# Mutations in a minibinder designed against a mycobacterial zinc uptake regulation protein

The target was the zinc uptake regulation protein of Mycobacteriaceae.

Target sequence: MPAPAVGQRRRSTVRRQAVLDALRTSDNFRSARQLYVEMCQQQDAIRVALTTIYRILHALADERIAEAQRAEDGEILYRLRVGTEHQHYLLCRRCGRAVAFTPTELEERTSELTARYHYADVAHHIDIYGTCPRCLSD

Starting binder: SPEFKKKEEETDDAEDDNEFLEKMREIIENGELTPEEKQGIIEMLERLIKFGNFDEEMEQGLKELIKQLQ

Predicted structure:
Amino acid sequence: MPAPAVGQRRRSTVRRQAVLDALRTSDNFRSARQLYVEMCQQQDAIRVALTTIYRILHALADERIAEAQRAEDGEILYRLRVGTEHQHYLLCRRCGRAVAFTPTELEERTSELTARYHYADVAHHIDIYGTCPRCLSD
Amino acid sequence: SPEFKKKEEETDDAEDDNEFLEKMREIIENGELTPEEKQGIIEMLERLIKFGNFDEEMEQGLKELIKQLQ
């Protein structure tokens, strides 16, 4: 087979699918606990333990099906990945709305420093937090 | 490792926190974990303790798993 069998890579449980369905309800970044609460509030909700939701989200992020972003308090927030590009976010600390951006001037300055001082394998991480206009106005 | 990934996927079926603890204990006791796999599991368990709002008994179970990994 020139490509891996799809069935071997798409093993899914009822609980994994429930987490995927929950992620589809919003593009906001949400914690496992927020997802747990929302899933428990649905009629005919399948029973999923919080521990299991953490495990499933960790796996979805490893598989690049979900995106993960660090909140200010160190919790990991998740949403379904859109596209394949590396992105940085201005994240609302209240609701998890995010605005994607490319920090062009910082990346250009970093490239100049890297070239000047001959550093290899350079990486950067940018976390920016604020309160979005909707959360400010209620 | 492929064997670890298959066993880790089986925890997706756990219905409650105690079943999760049992499945995780089995992975730790019976699996041959790379240092990277151990560290990833430890970090996930630490987030569960910090952010999960579990009672003392469940937190102790999670801490015992971390000890087994260290």

Every structure and statement about binding here is a prediction from a modelled interface, not a measurement.

Mutant 1. R47F and L48F changed neighbors in the binder's second helix, where Arg47 had rested against the target's Ile76 and Leu48 against its Thr51 and Tyr54. The mutant ranked far worse than the starting design. It could not be placed reliably on the target, so its contacts were unknown. Two rigid rings may have been too bulky here, though neither mutation was tested alone.

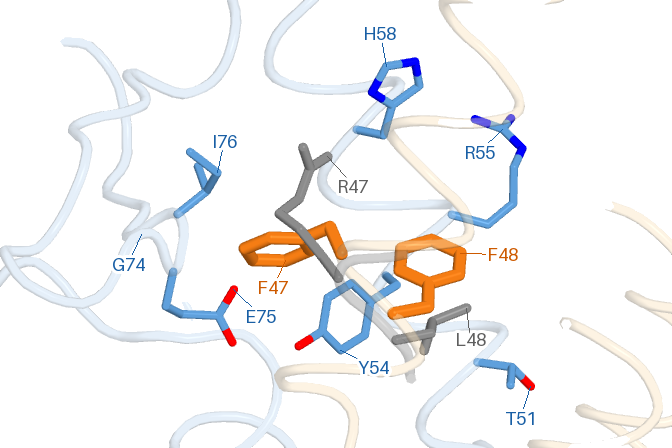
R47F and L48F laid onto the earlier pose near target Thr51, Tyr54 and Ile76, with old side chains in gray, new ones in orange and target residues in blue. Dashes in these pictures mark polar contacts in a single prediction; some don't hold up in repeat predictions, and the text doesn't count them.

Mutant 2. A14Y enlarged a residue in the binder's first helix whose backbone had hydrogen-bonded to the target's Thr52. Computed binding went down sharply, and no dependable complex emerged. A backbone contact implies a close approach, which probably left little room for a tyrosine ring.

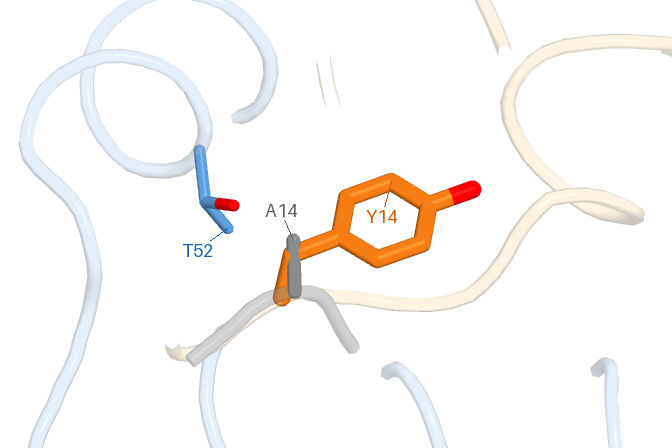
A14Y beside the target's Thr52.

Mutant 3. L48F was paired with F51H. The binder's Leu48 had touched target Thr51 and Tyr54, while its Phe51 had lain across target Asp73, Gly74 and Glu75 and made a backbone hydrogen bond to Arg33. The pair ranked far below the starting design, with its position on the target uncertain. Sharing L48F with mutant 1 made that ring a suspect, without clearing the histidine.

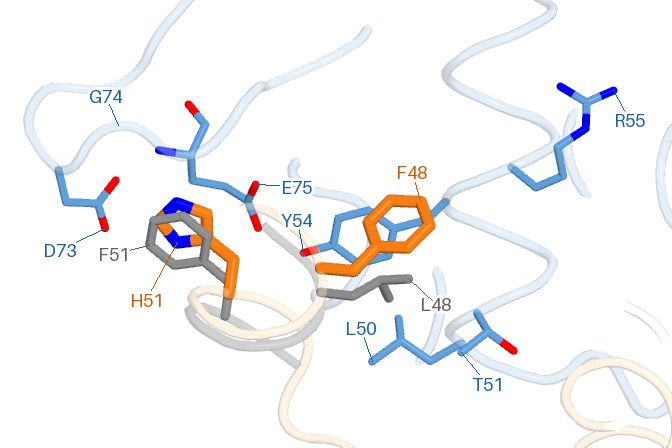
L48F and F51H laid onto the earlier pose, with target Thr51, Tyr54 and Asp73 to Glu75.

Mutant 4. D16P put proline into the binder's first helix, where Asp16 had only grazed the target's Arg47, Ala49 and Thr51. Computed binding fell steeply, and the binder found no convincing placement. Proline lacks the amide hydrogen that a helix needs, so distortion of the helix was a likelier cause than the loss of such faint contacts.

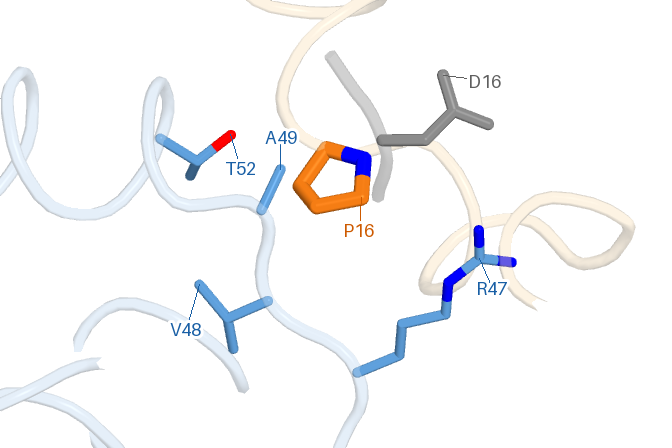
D16P laid onto the earlier pose, near target Arg47, Val48, Ala49 and Thr52.

Mutant 5. D17T and L48F changed two binder residues that met the target's Thr51: Asp17 had hydrogen-bonded to it, and Leu48 had nestled against it and Tyr54. This mutant ranked far worse, with no trustworthy model of the complex. Threonine may have been a poor substitute for the carboxylate, the phenylalanine may have crowded the site, or both. The starting design remained the best design so far.

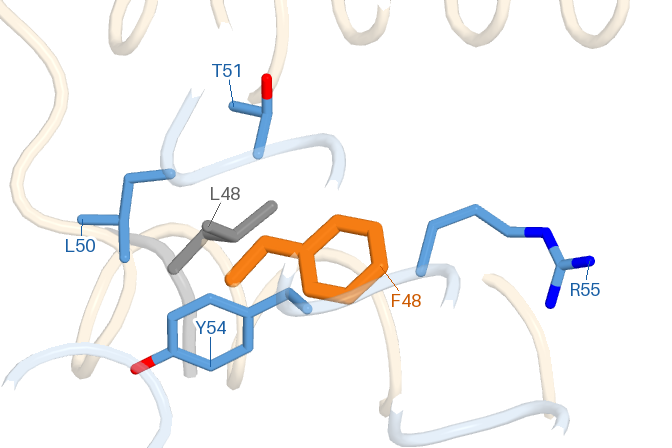
L48F laid onto the earlier pose, facing target Leu50, Thr51, Tyr54 and Arg55.

Mutant 6. I41L moved a side-chain branch in the binder's second helix, where Ile41 had made no lasting contact with the target. Computed binding went up, and this became the best design so far. Leu41 just brushed the target's His58, too light a touch to explain much. Leucine also suits a helix better than the beta-branched isoleucine, which may have helped.

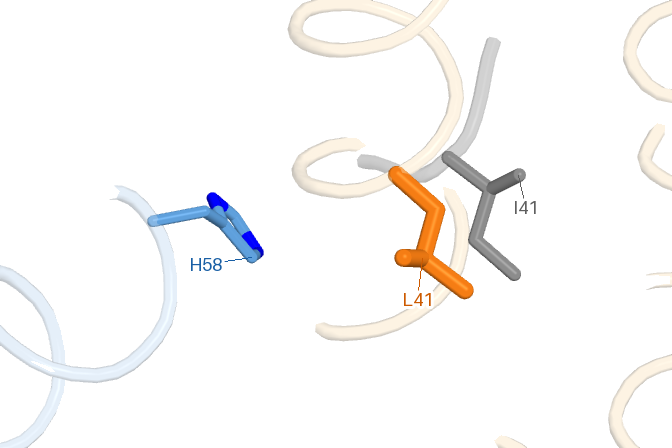
I41L and the target's His58.

Mutant 7. D12N and K23E were made in the first helix of the I41L design. There the binder's Asp12 had leaned on the target's Ile56, and Lys23 had lacked a regular partner. The mutant ranked far better, and both mutations were carried forward. The binder shifted on the target, with Glu23 forming a salt bridge to target Arg55 and Asn12 skimming target Arg47. The binder's Asp13 gained a salt bridge to that same Arg47, and its Asp16 paired with target Arg15 and settled against Ala49. Binder Glu8 and Thr11 lost their contacts with Arg55. Trading a positive charge for a negative one plausibly suited this arginine-rich surface, but the gain belonged to the pair and the new pose together.

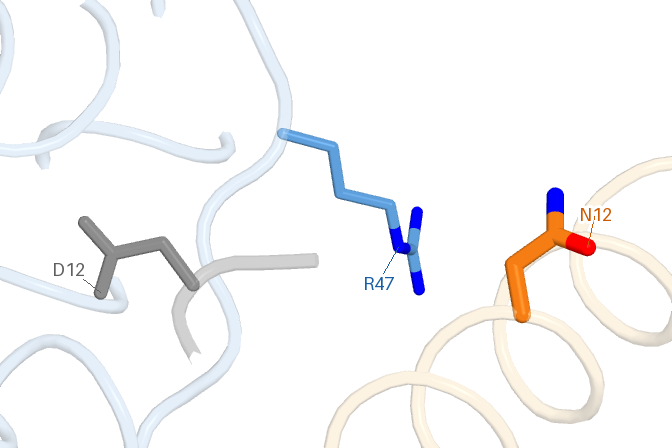
D12N near the target's Arg47, with the old binder laid onto the new pose.

Mutant 8. E9I removed a charge from the binder's first helix, where Glu9 had lain against the target's Arg47 and hydrogen-bonded to it through the backbone. Computed binding was about unchanged, and the mutation was not kept. Ile9 still touched Arg47, although the hydrogen bond was gone. Contact with the arginine apparently did not require an acid at this position.

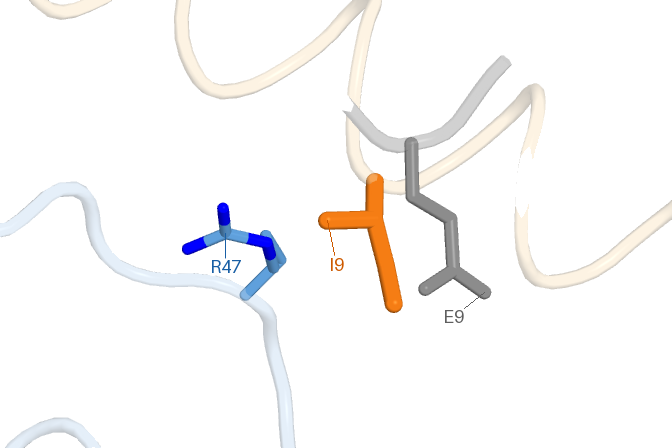
E9I next to the target's Arg47.

Mutant 9. E19K reversed the charge of a first-helix residue that had formed salt bridges with the target's Arg11 and Arg15. It ranked far worse than mutant 7, the best design so far. Lys19 found no stable partner. In the second helix, the binder's Arg47 gave up its salt bridge and packing with target Glu75 and gained a hydrogen bond to the backbone of Gly74. The simplest reading was that attraction to the target's arginines had become repulsion.

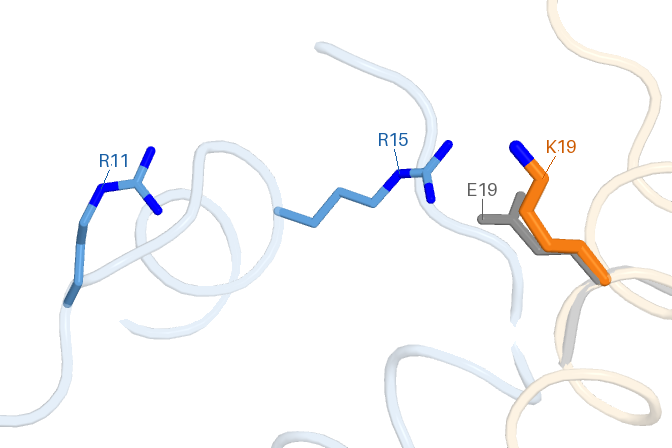
E19K with the target's Arg11 and Arg15.

Mutant 10. E9D shortened the binder residue that had touched the target's Arg47. G52L added a side chain in the loop after the second helix, where the backbone of Gly52 had hydrogen-bonded to target Arg33. Computed binding dropped heavily, and the pose was unresolved. Glycine can adopt backbone angles that strain leucine, and position 9 had tolerated isoleucine, so G52L seemed the likelier cause. Aspartate's weaker helix preference could also have contributed.

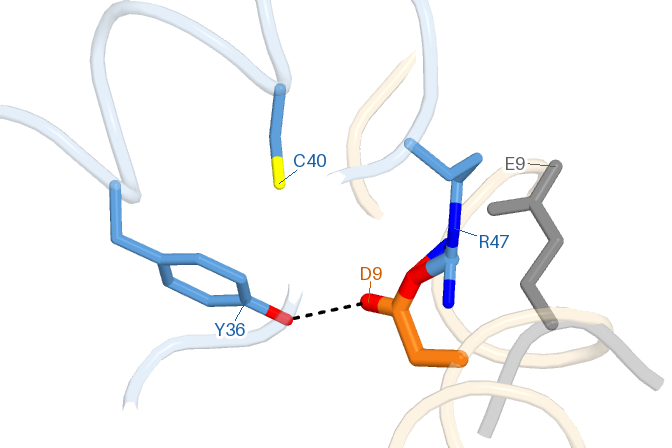
E9D among target Tyr36, Cys40 and Arg47.

Mutant 11. E23K restored the binder's original lysine, and F51E replaced a ring with an acid. Glu23 had paired with target Arg55, and Phe51 had covered target Asp73 to Glu75, its backbone bonded to Arg33. The mutant ranked far worse and gave no credible docking. Each mutation probably brought like charges together, lysine by Arg55 and glutamate by Asp73 and Glu75, but their effects could not be separated.

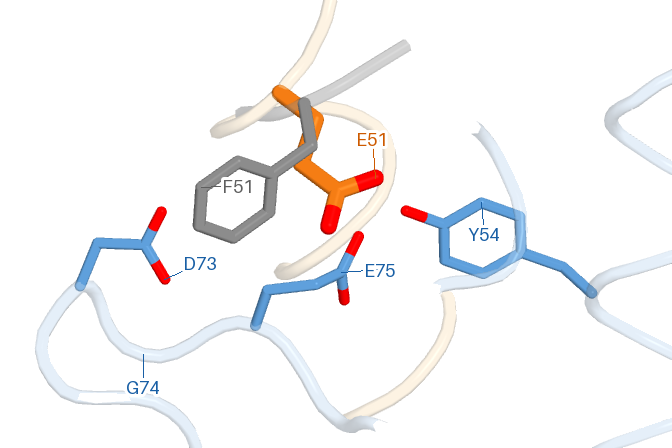
F51E laid onto the earlier pose, near target Tyr54, Asp73, Gly74 and Glu75.

Mutant 12. D13E lengthened an acid in the binder's first helix that had hydrogen-bonded to target Tyr36 and formed a salt bridge with target Arg47. Computed binding went down. Glu13 kept both interactions and added packing against the target's Arg47 and Ala49, so the contacts did not explain the decline. The longer side chain may have fitted the same partners less comfortably.

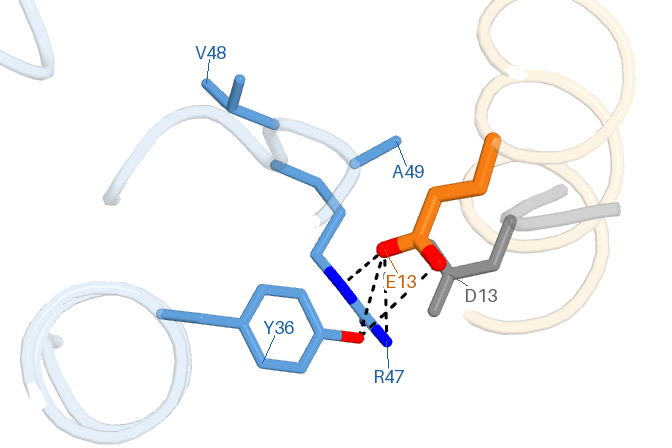
D13E with target Tyr36, Arg47, Val48 and Ala49.

Mutant 13. L48F was combined with F51Q in the binder's second helix. Leu48 had sat against target Thr51 and Tyr54, and Phe51 against Asp73 to Glu75, with a backbone hydrogen bond to Arg33. The result ranked far below the best design so far, and its contacts could not be read reliably. L48F had now fared badly with varied partners, which suggested, without proving, that a ring did not fit at position 48.

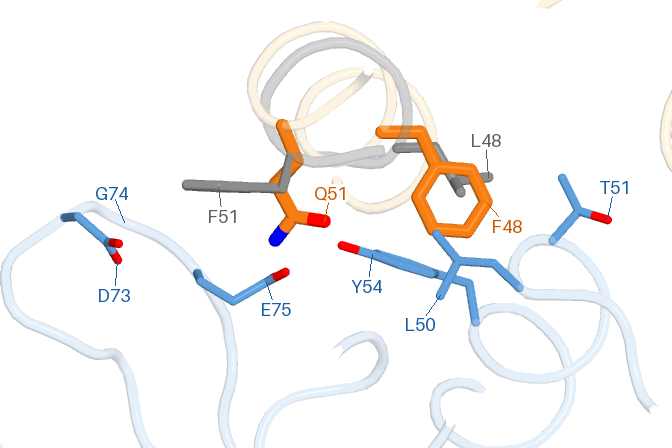
L48F and F51Q laid onto the earlier pose, with target Thr51, Tyr54 and Asp73 to Glu75.

Mutant 14. M58N put a short polar side chain into the binder's third helix, where Met58 had made only glancing contact with the target's Thr51. Computed binding went down by a wide margin, and the model settled on no clear arrangement. So slight a contact hardly accounted for this. Methionine may have helped hold the binder's helices together, a job for which asparagine is poorly suited.

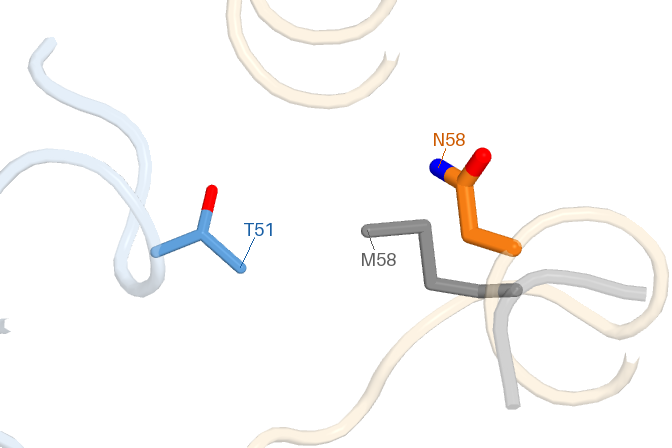
M58N near the target's Thr51.

Mutant 15. R47N and L48M were made in the second helix of mutant 7. The binder's Arg47 had touched target Glu75 and Ile76 and formed a salt bridge with the glutamate, while Leu48 had met target Thr51 and Tyr54. The pair ranked better and became the best design so far. Asn47 stayed against Glu75 and Ile76 and hydrogen-bonded to the backbone of Gly74 and Ile76, and Met48 kept leucine's partners. Binder Leu41 now pressed on target His58, binder Glu43 paired with target Arg70, and binder Phe54 reached target Tyr54. Only the backbone bond from binder Phe51 to target Arg33 was lost elsewhere. An amide can both donate and accept hydrogen bonds, which probably suited the exposed backbone of the target's strand, while flexible methionine may have eased the fit. Neither was tested alone.

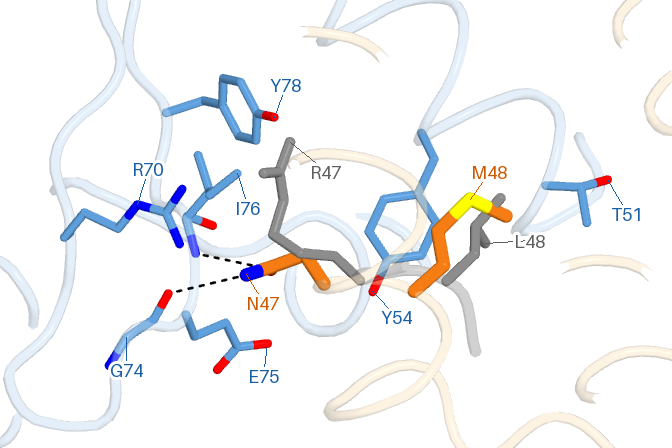
R47N and L48M with target Thr51, Tyr54, Arg70 and Gly74 to Ile76.

Mutant 16. D13N removed the charge that had paired with the target's Arg47, and F51S removed the binder's ring from target Asp73 to Glu75. Computed binding went down relative to mutant 15. Asn13 had no persistent contact, Ser51 hydrogen-bonded to target Tyr54, and the binder moved. Its Lys50 reached target Gly74, and its Asn53 reached target Leu50 and Tyr54. In the first helix, however, Asp16 lost its salt bridge to target Arg15, Asp17 its hydrogen bond to Thr51, and Phe20 its packing on Arg55. The new contacts apparently did not compensate, and the small serine may have allowed the slide.

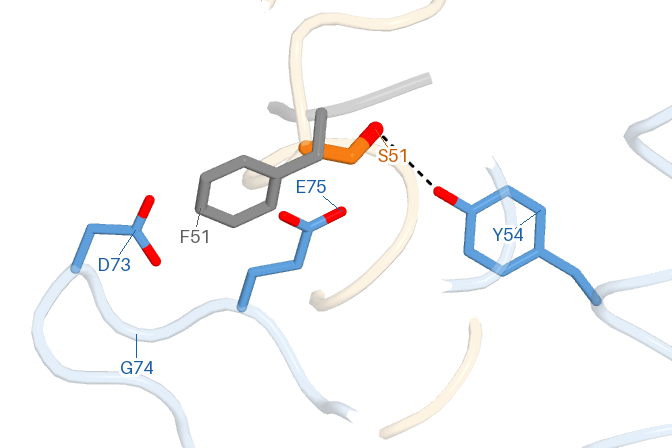
F51S with target Tyr54, Asp73, Gly74 and Glu75.

Mutant 17. N47L and M48L placed leucines side by side in the binder's second helix. Asn47 had hydrogen-bonded to the backbone of target Gly74 and Ile76, and Met48 had touched target Thr51 and Tyr54. The mutant ranked far worse. Leu47 lay against target Tyr54, Glu75 and Ile76 without those hydrogen bonds, and Leu48 kept methionine's partners. Binder Met44 gained contact with target Arg55, but the links from binder Leu41, Glu43 and Gly52 to target His58, Arg70 and Arg33, respectively, disappeared. Since Leu48 had served in earlier leading designs, the likelier problem was a nonpolar residue at 47 covering backbone groups that it could not satisfy.

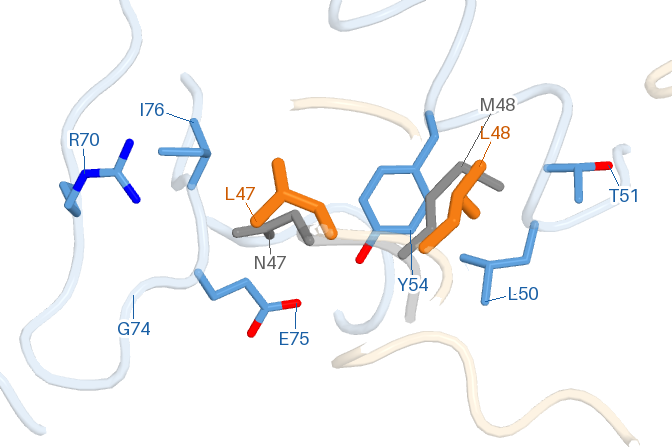
N47L and M48L with target Thr51, Tyr54, Arg70 and Gly74 to Ile76.

Mutant 18. F51H, this time alone, changed the binder's ring that had spanned target Asp73, Gly74 and Glu75. Computed binding stayed about level, and the mutation was not adopted. His51 touched only Glu75. Binder Asp16 lost its salt bridge to target Arg15, Met44 its contact with Tyr54, and Asn47 its hydrogen bond to Gly74. A smaller, more polar ring thus seemed adequate. That pointed further toward L48F as the trouble in mutant 3, although the surrounding sequence differed.

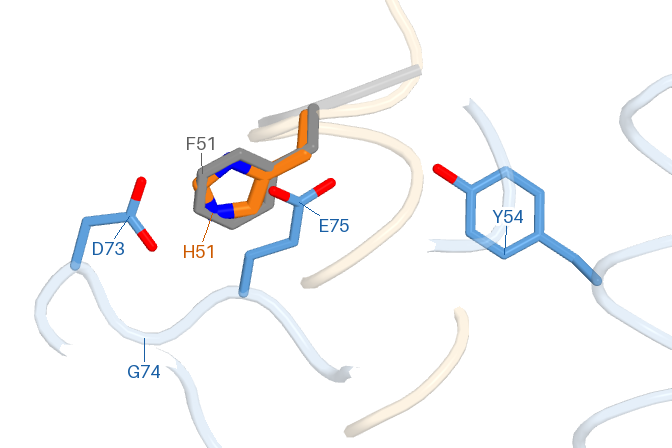
F51H with target Tyr54, Asp73, Gly74 and Glu75.

Mutant 19. D13N was paired with F20E in the binder's first helix. Asp13 had formed a salt bridge with target Arg47, and Phe20 had rested on target Thr51 and Arg55. The mutant ranked about the same as the best design so far and was not kept. Asn13 held the target's Arg47 by a hydrogen bond. Glu20 retained the ring's partners, added packing and a hydrogen bond with Thr52, and formed a salt bridge with Arg55, while binder Asp16 lost touch with target Ala49. Both mutations may have been neutral, or a gain at one may have offset a loss at the other.

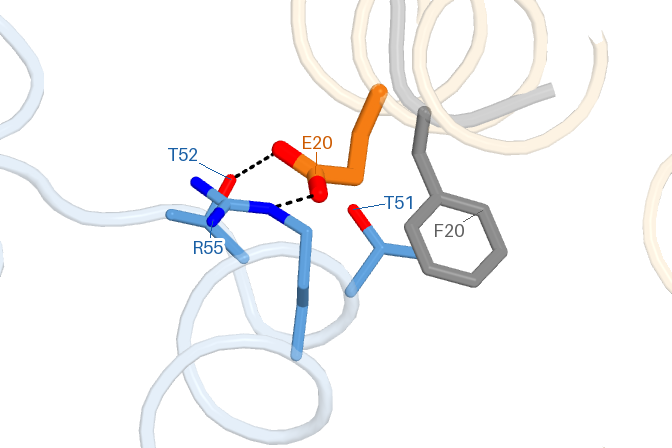
F20E with target Thr51, Thr52 and Arg55.

The best design overall was mutant 15, which carried D12N, K23E, I41L, R47N and L48M. It ranked far better than the start, and its interface was predicted with confidence.

Final binder: SPEFKKKEEETNDAEDDNEFLEEMREIIENGELTPEEKQGLIEMLENMIKFGNFDEEMEQGLKELIKQLQ

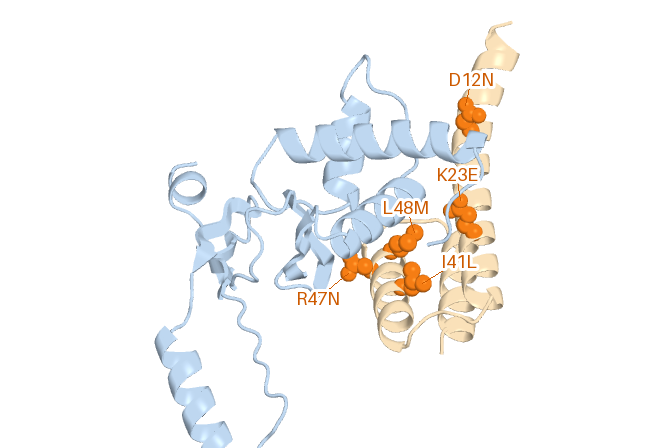
The final complex, with the target in pale blue, the binder in pale orange and the side chains that differ from the start as orange spheres.

The predictions favored an acidic first helix facing the target's arginines. Binder Asp13 paired with target Arg47, Asp16 with Arg15 and Glu23 with Arg55, while Asp17 hydrogen-bonded to target Thr51. Aspartate did better than glutamate at 13. An acid also did far better than lysine at 19, although Glu19 was not among the final contacts.

On the target helix bearing Thr51, Tyr54 and His58, the predictions favored mostly nonpolar packing from the binder's Phe20, Leu41, Met44, Met48, Phe54 and Met58. Position 20 also accepted glutamate, at least alongside D13N, and position 48 accepted leucine or methionine. At the target's strands, the preferred design had asparagine at 47 to bond with the backbone of Gly74 and Ile76, an acid at 43 for Arg70, and a ring at 51, where phenylalanine and histidine ranked alike. Binder Gly52 and Asn53 met the target's Arg33.

The single mutations that the predictions most clearly disfavored were tyrosine at 14, proline at 16, lysine at 19 and asparagine at 58. On the weaker evidence of paired mutations, they also argued against phenylalanine at 48, nonpolar residues at 47, leucine at 52, a return to lysine at 23, and glutamate or serine at 51.